# Antibody replacements against SPRY domain-containing protein 7

A tyrosine sits on a loop of SPRY domain-containing protein 7, from Pancrustacea, with a glutamate beside it. This pair marks one end of the site covered by an antibody Fv. All structures and effects on binding here are computed rather than measured, and may be mistaken.

Target sequence, possibly a single domain: MSTVSVFCCLRGCLDGFKFNSTVPHIPRENPIQLDTAFMGYEVVIVKGGQRVCGAGAALGNAPLVQSKSYFEVKVQQGGSWSIGLATRQTDLSLTKGGMDEFSWCLCSDHIIRHNKQELYKINISNGASGEIAGIQEGDVVGVSFDHIQLKFYVNGTEIDFGVTNVKGTVYPALYVDDGAILDIILDNFNYSPPSGFEKIMLEQSLL

Starting Fv: VH: EVKLVESGGDLVKPGGSLKLSCAASGFTFRRYFMSWVRQTPDKRLEWVATIFPVEDLTYYPDSVKGRFTISRDNAKNTLYLQIDSLKSEDTAIYFCARGRFGKGLDYWGQGTSVTVSS VL: DIVMTQSPATLSVTPGDRVSLSCRASQTVHKVVHWYQQKSHESPRLLIKFASESASGIPSRFSGSGSGSDFTLSINSVEPEDVGVYYCQNDRRGIFTFGGGTKLEIK

Structure prediction before any mutation:
């Protein structure tokens, strides 16, 4: 008897599901969540599609197609992690995001990466000056995308850098290793989104 | 230094029960999945249980499901295996081991011996 | 269920020989295969992880290769201390399957 307390279909979710490459219409009653069809071989998704652990990457099940999208990720447990956006061509076995041309991620070492390039290193203070004091367990990373810039937030505070030239159809992308546990937050946010930004919506829900 | 020390192995009769313990030190215990692997007298290695570091998610092979219960106490850095309804085929050396996904079982204890005999 | 099949069951060699130990999975396991060495009266020791990555402290004469369903552990020049049993293992999200082992003997 399997003891899998599964909020996803772990026993039936083998990597072969990716050959059903058409993304079916996502009904309004199905929540936007992490997609068990687009997760690495050693990735585990639990809590009804909200929590990821293991080693590798998981994508959200809805692309960021609206003009201004926002979501959050809570660092539930430390380790090695990356948070950002990726196309479905990203290598889901990678444990660090921004290491291929298909992903743009803030990493747990506080560097924003794309295609193996370090785009920006977050200024970490000792917390004395009001600068970001490093990203710790319990912190919430915000992500905003308006098709011009990808921006990151730590506990509601904007990181003063925007990633430009994000290309392709992008999805929320979470990468984990070394015991990291991340919770994706796709509604009921901990912090107010930037002005004009809203939660990720299904294409059919947009006016 | 990483250490894993098993205890609780014994000579028991069929149908009995036993609880094995594994004391862990030298690493952040709550960040690793932990497994029990047994070695039968013919030297085969057989995985018998895994417990994840979060939500205490557990897995078992069909051969032991319903009889074996893995658990952990992160405050005491201790892993457990409750073995019920013991059978002669459960005779083995039981190892605890720590792992990270995709990286194998990188530290093993010395094992504790369980013998099921009338 | 994945079955890991190792061959040969026993391999008798002379020191200095190059040897290869085979491990076959019953279905694709990508590169998530690990190799362990167990010497007499010892616990298993991780040699190779993720098909080809050496574990810490492992002599360079040990190497691994393969992907999909066919995997090989190679010992470039066998030493007397390499006597023992070698196990391959698939890891699927904390669910493990071991091969039956290959016993390496010096003769």
């Amino acid at each position: 008897m399997s003891t899998v307390s599964v909020f996803c279909c772990l026993r039936g979710c083998l990597d072969g599901f990716k050959f059903n490459s058409t993304v079916p219409h996502i009904p309004r009653e199905n929540p936007i969540q992490l997609d068990t069809a687009f997760m690495g071989y050693e990735v585990v998704i639990v809590k009804g599609g909200q929590r990821v652990c293991g080693a590798g990457a998981a994508l959200g099940n809805a692309p960021l197609v609206q003009s201004k999208s926002y979501f959050e990720v809570k660092v539930q447990q430390g380790g090695s992690w990356s948070i950002g956006l990726a196309t479905r061509q990203t290598d889901l076995s990678l444990t660090k995001g921004g290491m291929d041309e298909f992903s743009w991620c803030l990493c747990s070492d506080h560097i924003i990466r794309h295609n193996k390039q370090e785009l920006y290193k977050i200024n970490i203070s000792n917390g004395a000056s009001g600068e970001i004091a490093g990203i710790q367990e319990g912190d919430v990373v915000g992500v905003s995308f308006d098709h011009i810039q990808l921006k990151f937030y730590v506990n509601g505070t904007e990181i003063d850098f925007g990633v430009t030239n994000v290309k392709g159809t992008v999805y929320p992308a979470l990468y984990v290793d070394d015991g990291a546990i991340l919770d994706i937050i796709l509604d009921n946010f901990n912090y107010s989104p930037p002005s004009g930004f809203e939660k990720i919506m299904l294409e059919q829900s947009l006016l | 230094e990483v250490k894993l020390v098993e205890s609780g192995g014994d000579l028991v009769k069929p149908g009995g029960s036993l609880k094995l313990s594994c004391a862990a030190s030298g690493f952040t215990f709550r960040r690793y999945f932990m497994s029990w692997v047994r070695q039968t007298p013919d030297k085969r290695l057989e995985w018998v249980a895994t417990i994840f570091p979060v939500e205490d998610l557990t897995y078992y092979p069909d051969s032991v499901k319903g009889r074996f219960t893995i658990s952990r106490d992160n405050a005491k850095n201790t892993l457990y295996l409750q073995i019920d309804s013991l059978k002669s085929e459960d005779t083995a050396i039981y190892f605890c081991a720590r792992g990270r996904f995709g990286k194998g079982l990188d530290y093993w204890g010395q094992g504790t011996s369980v013998t099921v005999s009338s | 269920d994945i079955v890991m099949t190792q061959s040969p069951a026993t391999l008798s060699v002379t020191p200095g020989d190059r040897v290869s130990l085979s491990c076959r999975a019953s279905q694709t396991v990508h590169k998530v295969v690990h190799w362990y060495q167990q010497k007499s009266h010892e616990s298993p020791r991780l040699l190779i992880k993720f098909a080809s990555e050496s574990a810490s402290g492992i002599p360079s004469r040990f190497s691994g290769s393969g992907s999909g369903s066919d995997f090989t552990l190679s010992i470039n020049s066998v030493e007397p201390e390499d006597v023992g049993v070698y196990y391959c293992q698939n890891d699927r999200r904390g669910i493990f399957t071991f091969g039956g082992g290959t016993k390496l003997e010096i003769k």

Numbering is sequential along each chain. Antibody residues carry VH or VL, and unprefixed residues belong to the target.

Initially, VL CDR-L3 grips the loop around Y41 and E42. VH CDR-H2 covers strand residues V44, R51, C53 and I181, while VH arginines pair with E137 and D178. Each variant is built from the running best and compared with it.

## VH G102W, VL V29M and VL R92G

Problem: What follows from adding a tryptophan in CDR-H3, a methionine in CDR-L1 and a glycine in CDR-L3?

Solution: The variant underperforms badly in silico, with no reliable binding arrangement. Originally, VH G102 grazes E42, VL V29 grazes Y41, and VL R92 lies against Y41 and hydrogen-bonds to its backbone. Crowding by tryptophan or loss of the arginine could be responsible.

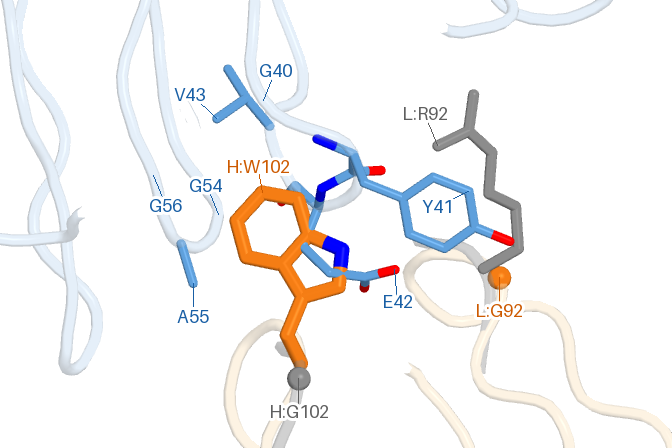
VH G102W and VL R92G are laid onto the earlier pose near Y41 and E42, with old side chains gray, new ones orange and target residues blue. The close-ups each come from a single predicted structure, whose polar contacts are dashed; the description keeps to bonds found in a majority of the models.

## VH V54I and VH E55D

Problem: How do two conservative CDR-H2 replacements fare?

Solution: The predicted effect is strongly negative, and the complex becomes uncertain. VH V54 normally nestles against R51, C53 and I181, while VH E55 touches K47 and forms a salt bridge with R51. Isoleucine may overfill a snug space, but the replacements are not separated.

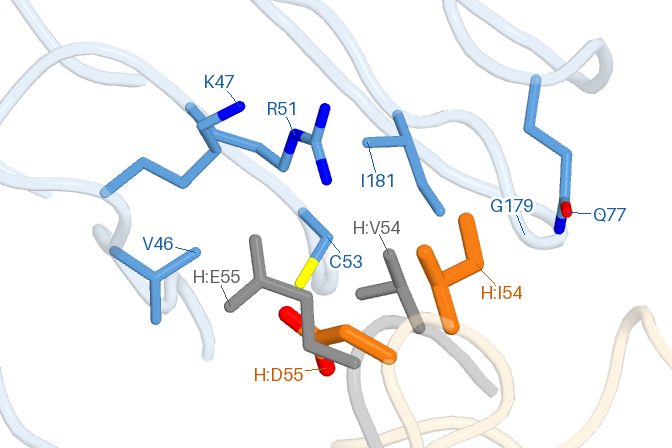
VH V54I and E55D are laid onto the earlier pose near K47, R51, C53 and I181.

## VL V29M and VL R92M

Problem: What do two methionines do beside the tyrosine loop?

Solution: The predicted effect is about neutral, so the starting design stays. VL M29 makes no lasting contact, and VL M92 gives up the arginine's hold on Y41, only brushing E42. VL V32 and R93 also lose contacts. Possibly in compensation, VH L57 settles against V46 and the VH G102 backbone hydrogen-bonds to E42.

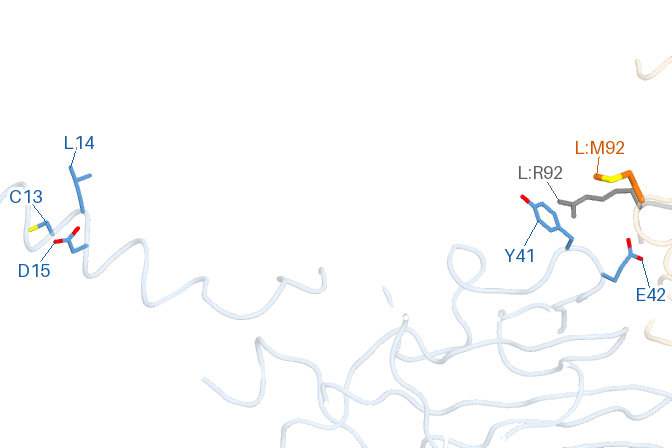
VL R92M is shown with Y41 and E42.

## VH F52V, VH Y59Q and VH F101L

Problem: What happens when three aromatic side chains become smaller?

Solution: This variant falls far short in silico and finds no dependable placement. In the running best, VH F52 and F101 both cover V44, VH F101 also meets G54, and VH Y59 has no stable contact. Thinner hydrophobic cover over V44 is a plausible cause.

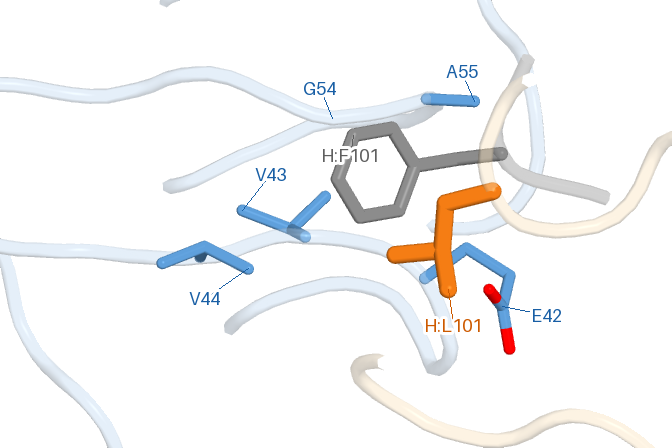
VH F101L is laid onto the earlier pose near V44 and G54.

## VH E55Q and VH L57S

Problem: How does CDR-H2 respond to neutral, polar side chains?

Solution: It underperforms by a wide margin in silico, leaving the binding mode unresolved. Glutamine cannot reproduce the VH E55 salt bridge to R51, and serine removes a leucine that skims V44 and V46. Either loss could matter.

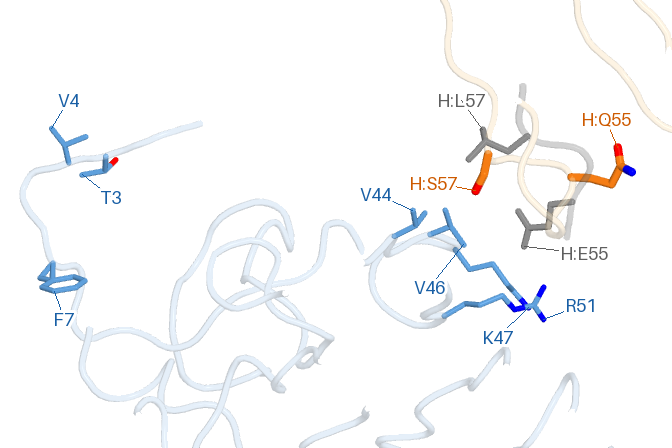
VH E55Q and L57S are shown with V44, V46, K47 and R51.

## VL D91Y

Problem: VL D91 lies close to the like-charged E42. What does tyrosine do there?

Solution: The predicted effect is sharply negative, with no trustworthy complex. Tyrosine removes the like charge, but its ring may be too bulky for this spot.

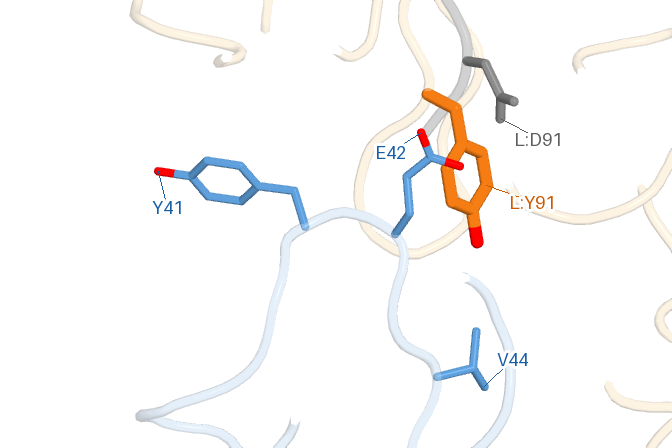
VL D91Y is shown with Y41, E42 and V44.

## VH P53Y

Problem: What does tyrosine do in place of a CDR-H2 proline?

Solution: The variant greatly outperforms the start in silico and becomes the running best. Proline makes no sustained contact, whereas VH Y53 rests against C53, G179 and I181 and hydrogen-bonds to the G54 backbone. Its ring probably fills unused nonpolar surface while its hydroxyl finds a polar partner. VH K103 also gains a salt bridge to D178, although VL R93 loses side contact with V43 and V44.

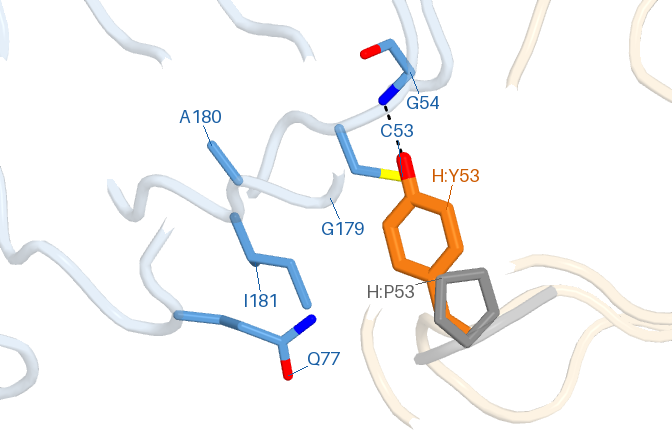
VH P53Y is shown with C53, G54, G179 and I181.

## VL D91N

Problem: What happens when the aspartate near E42 becomes a similarly sized amide?

Solution: The predicted effect is negative. VL N91 only skims Y41 and E42. Its neighbours gain some contacts, but VL R93 loses its backbone hydrogen bond to E42, and VH R31 loses its bond to the G78 backbone. Removing the charge is evidently not enough.

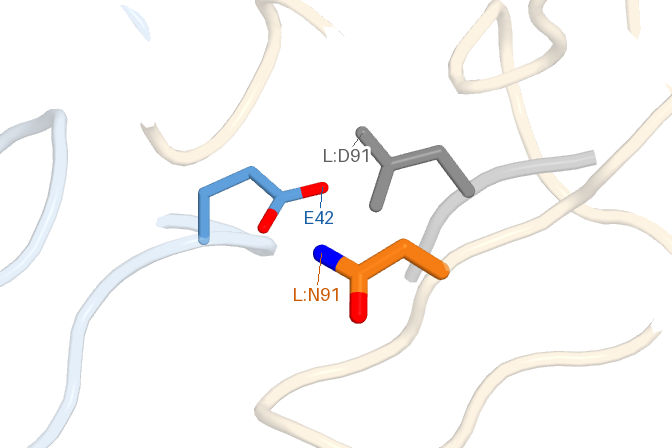
VL D91N is shown beside E42.

## VH R31L

Problem: How does leucine compare with arginine in CDR-H1?

Solution: Leucine underperforms in silico. VH R31 touches G78 and G179, hydrogen-bonds to the G78 backbone and forms a salt bridge with E137. VH L31 merely leans on Q77, suggesting that a purely hydrophobic side chain suits this polar edge less well.

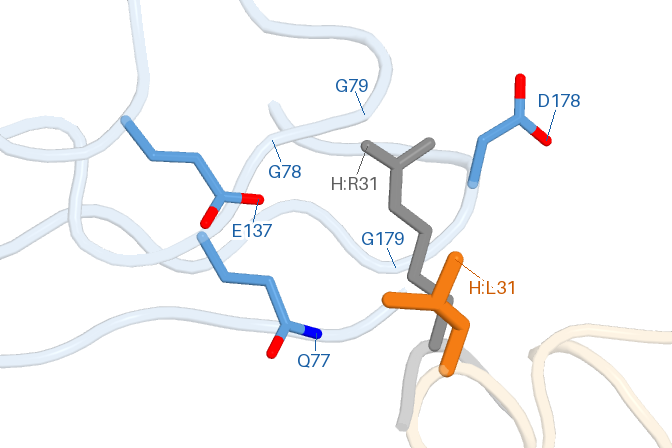
VH R31L is shown with Q77, G78, E137 and G179.

## VH R31L, VH Y53L and VH Y59I

Problem: What do three aliphatic replacements do across CDR-H1 and CDR-H2?

Solution: The predicted effect is heavily negative, and no arrangement is convincing. The variant sacrifices the polar contacts of VH R31 and the VH Y53 ring over C53, G179 and I181. These losses probably matter more than replacing VH Y59, which makes no consistent contact.

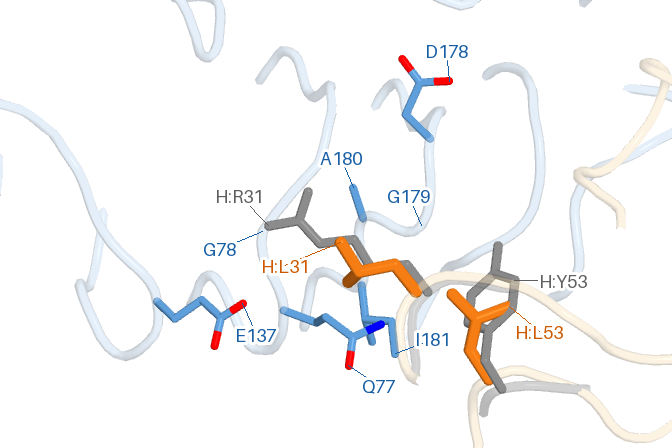
VH Y53L and R31L are shown with G78, E137, G179 and I181.

## VH F101Y and VL R93T

Problem: What comes of adding a hydroxyl in CDR-H3 and shortening a CDR-L3 arginine?

Solution: The pair underperforms severely in silico. VH Y101 keeps the phenylalanine's contacts with E42, V44 and G54 and adds C53. VL R93 hydrogen-bonds to the Y41 and V43 backbone and, through its own backbone, to E42, whereas VL T93 hardly reaches Y41 and E42. The antibody shifts position, and the lost network is the likelier cause.

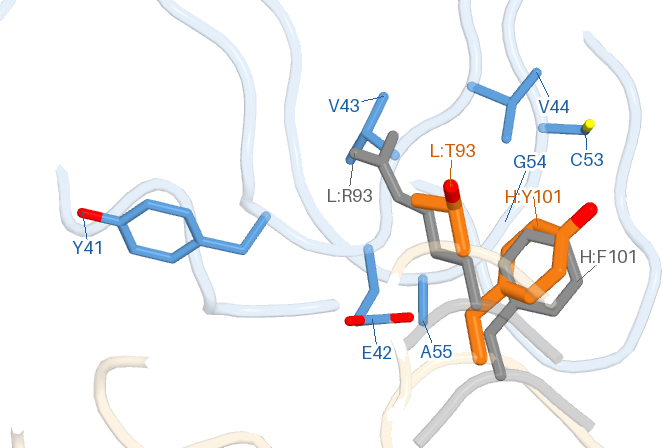
VL R93T and VH F101Y are shown with Y41, E42, V43, V44 and G54.

## VH Y53P, VH F101A and VL D91Y

Problem: How does restoring proline combine with alanine in CDR-H3 and tyrosine in CDR-L3?

Solution: The predicted effect is large and negative, with no credible placement. The variant removes the rings covering C53 and I181 (VH Y53) and V44 and G54 (VH F101). It also puts a tyrosine beside E42 that is already unfavorable alone, so the blame cannot be divided.

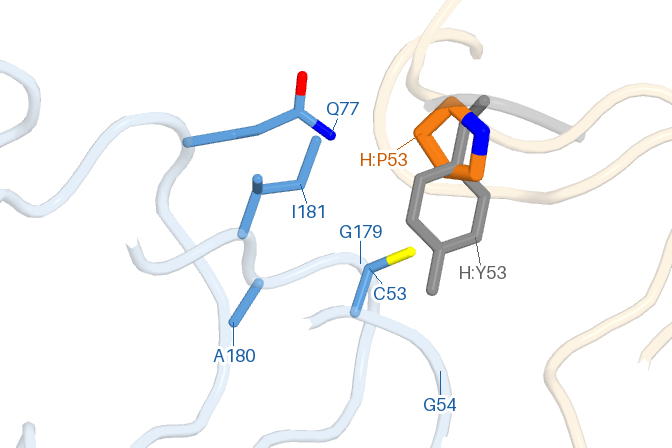
VH Y53P is shown with C53, G54, G179 and I181.

## VH F52L, VH E55D and VL H30R

Problem: What do two smaller CDR-H2 residues and a CDR-L1 arginine do together?

Solution: They outperform the running best in silico, and all three carry forward. VH L52 maintains contact with V44, and VL R30 with Y41. VH D55 trades contact with V46 for K47, forming salt bridges with both K47 and R51, while VL R93 regains V44. The added charge pairing may help, though no replacement is isolated. Aspartate's tolerance here casts suspicion on VH V54I in their earlier pairing.

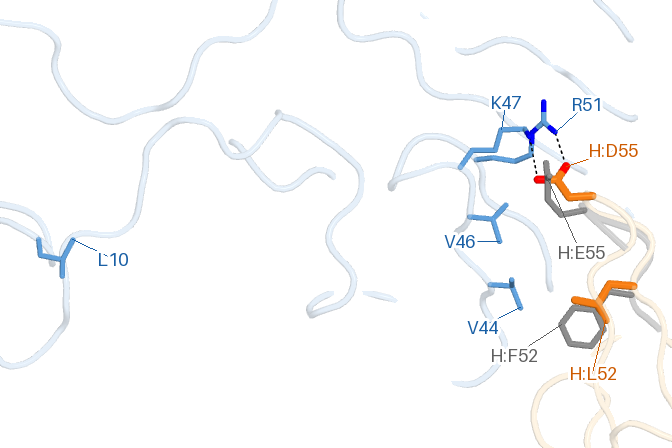
VH E55D and F52L are shown with V44, V46, K47 and R51.

## VH L57D

Problem: What does another aspartate do in CDR-H2?

Solution: The predicted effect is steeply negative. Both leucine and aspartate only graze V46, but VH D55 loses its salt bridge to K47, while VH R30 gains contact with Q77. A charge beside hydrophobic V46 may unsettle the loop, although these modest changes do not fully explain the drop.

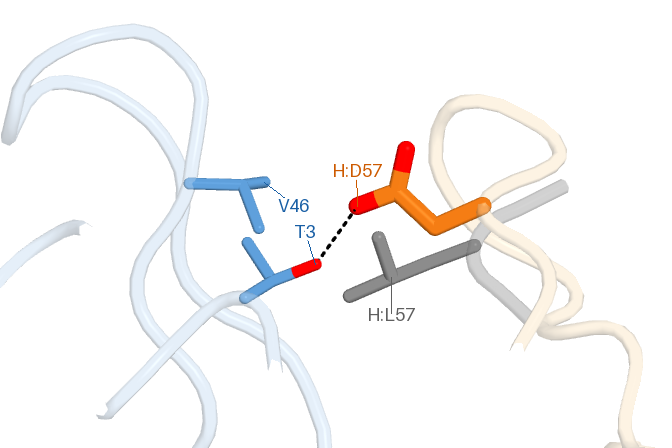
VH L57D is shown near T3 and V46.

## VH F101L, VH G102N and VL R93P

Problem: What happens when both CDR3 loops change near E42?

Solution: The variant underperforms drastically in silico, and its position cannot be trusted. It removes the VH F101 ring from V44 and G54 and enlarges VH G102 beside E42. Proline, lacking both arginine's side chain and a backbone NH, is unlikely to sustain the VL R93 bonds to Y41, E42 and V43.

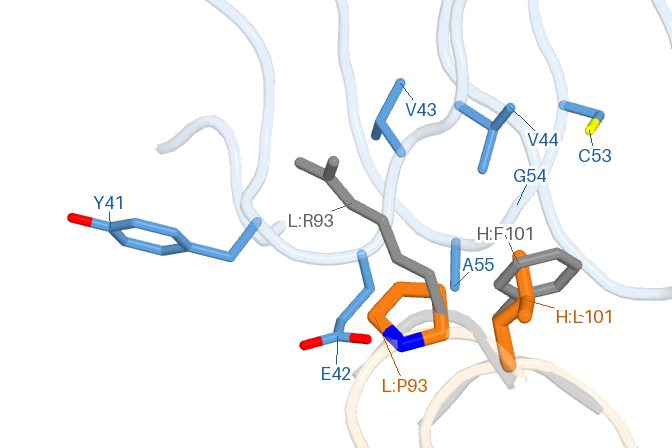
VL R93P and VH F101L are shown with Y41, E42, V43, V44 and G54.

## VH R31K and VL D91G

Problem: How do lysine in CDR-H1 and glycine in CDR-L3 fare together?

Solution: The predicted effect is positive, and both enter the running best. VH K31 stays positively charged, exchanging the arginine's contacts with G78 for contact with G179. VL G91 just brushes E42, and VH L57 now rests on V46. Unlike tyrosine or asparagine, glycine removes both charge and bulk, which may explain the difference, but the credit remains shared.

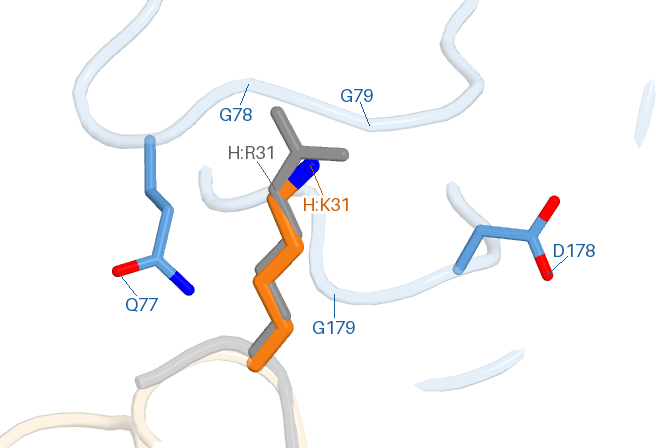
VH R31K is shown with Q77, G78 and G179.

## VL V32M

Problem: What does a longer hydrophobic side chain do beside Y41?

Solution: Predicted performance is essentially unchanged, so valine stays. VL M32 keeps the Y41 contact and extends to E42, but the added reach brings no clear benefit.

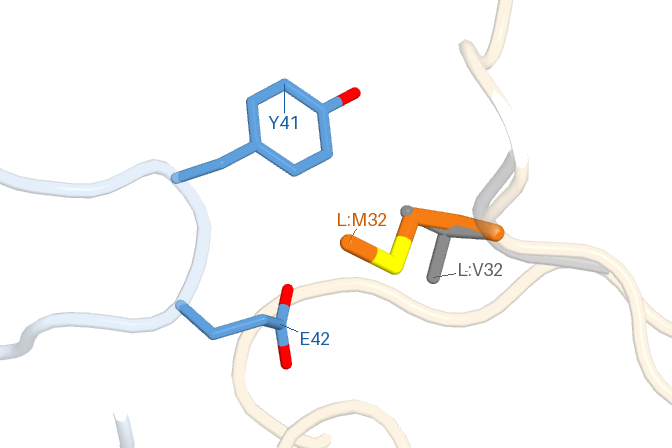
VL V32M is shown with Y41 and E42.

## The final design

The overall best carries VH R31K, F52L, P53Y and E55D with VL H30R and D91G. It far outperforms the start in silico, and its interface is confidently predicted.

Final Fv: VH: EVKLVESGGDLVKPGGSLKLSCAASGFTFRKYFMSWVRQTPDKRLEWVATILYVDDLTYYPDSVKGRFTISRDNAKNTLYLQIDSLKSEDTAIYFCARGRFGKGLDYWGQGTSVTVSS VL: DIVMTQSPATLSVTPGDRVSLSCRASQTVRKVVHWYQQKSHESPRLLIKFASESASGIPSRFSGSGSGSDFTLSINSVEPEDVGVYYCQNGRRGIFTFGGGTKLEIK

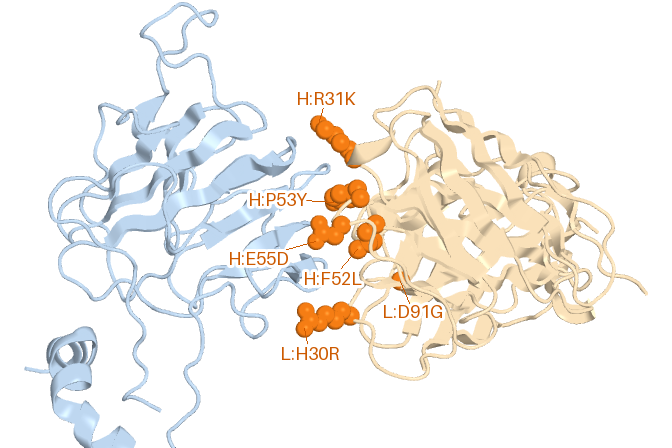
The final complex shows the target in pale blue, the binder in pale orange and side chains that differ from the start as orange spheres.

## What this target wants

The predictions most clearly favor tyrosine at VH 53, covering C53, G179 and I181. Around it, they favor hydrophobic side chains: VH V54 against C53 and I181, VH L52 and F101 over V44, and VH L57 beside V46.

Complementary charges border this patch, with an acid at VH 55 facing R51, VH R30 facing E137 and VH R100 facing D178. At VH 31, the favored designs keep a long, basic side chain.

At the tyrosine loop, the predictions favor keeping VL R93 for its backbone bonds from G40 to V43, with glycines at VL 91 and VH 102 near E42. VL R30, V32 and R92 surround Y41, although the last two appear more replaceable.

Single replacements argue against tyrosine or asparagine at VL 91, leucine at VH 31 and aspartate at VH 57. Changes to VH V54, F101 or G102, or to VL R93, also look risky, though that evidence comes only from combined replacements.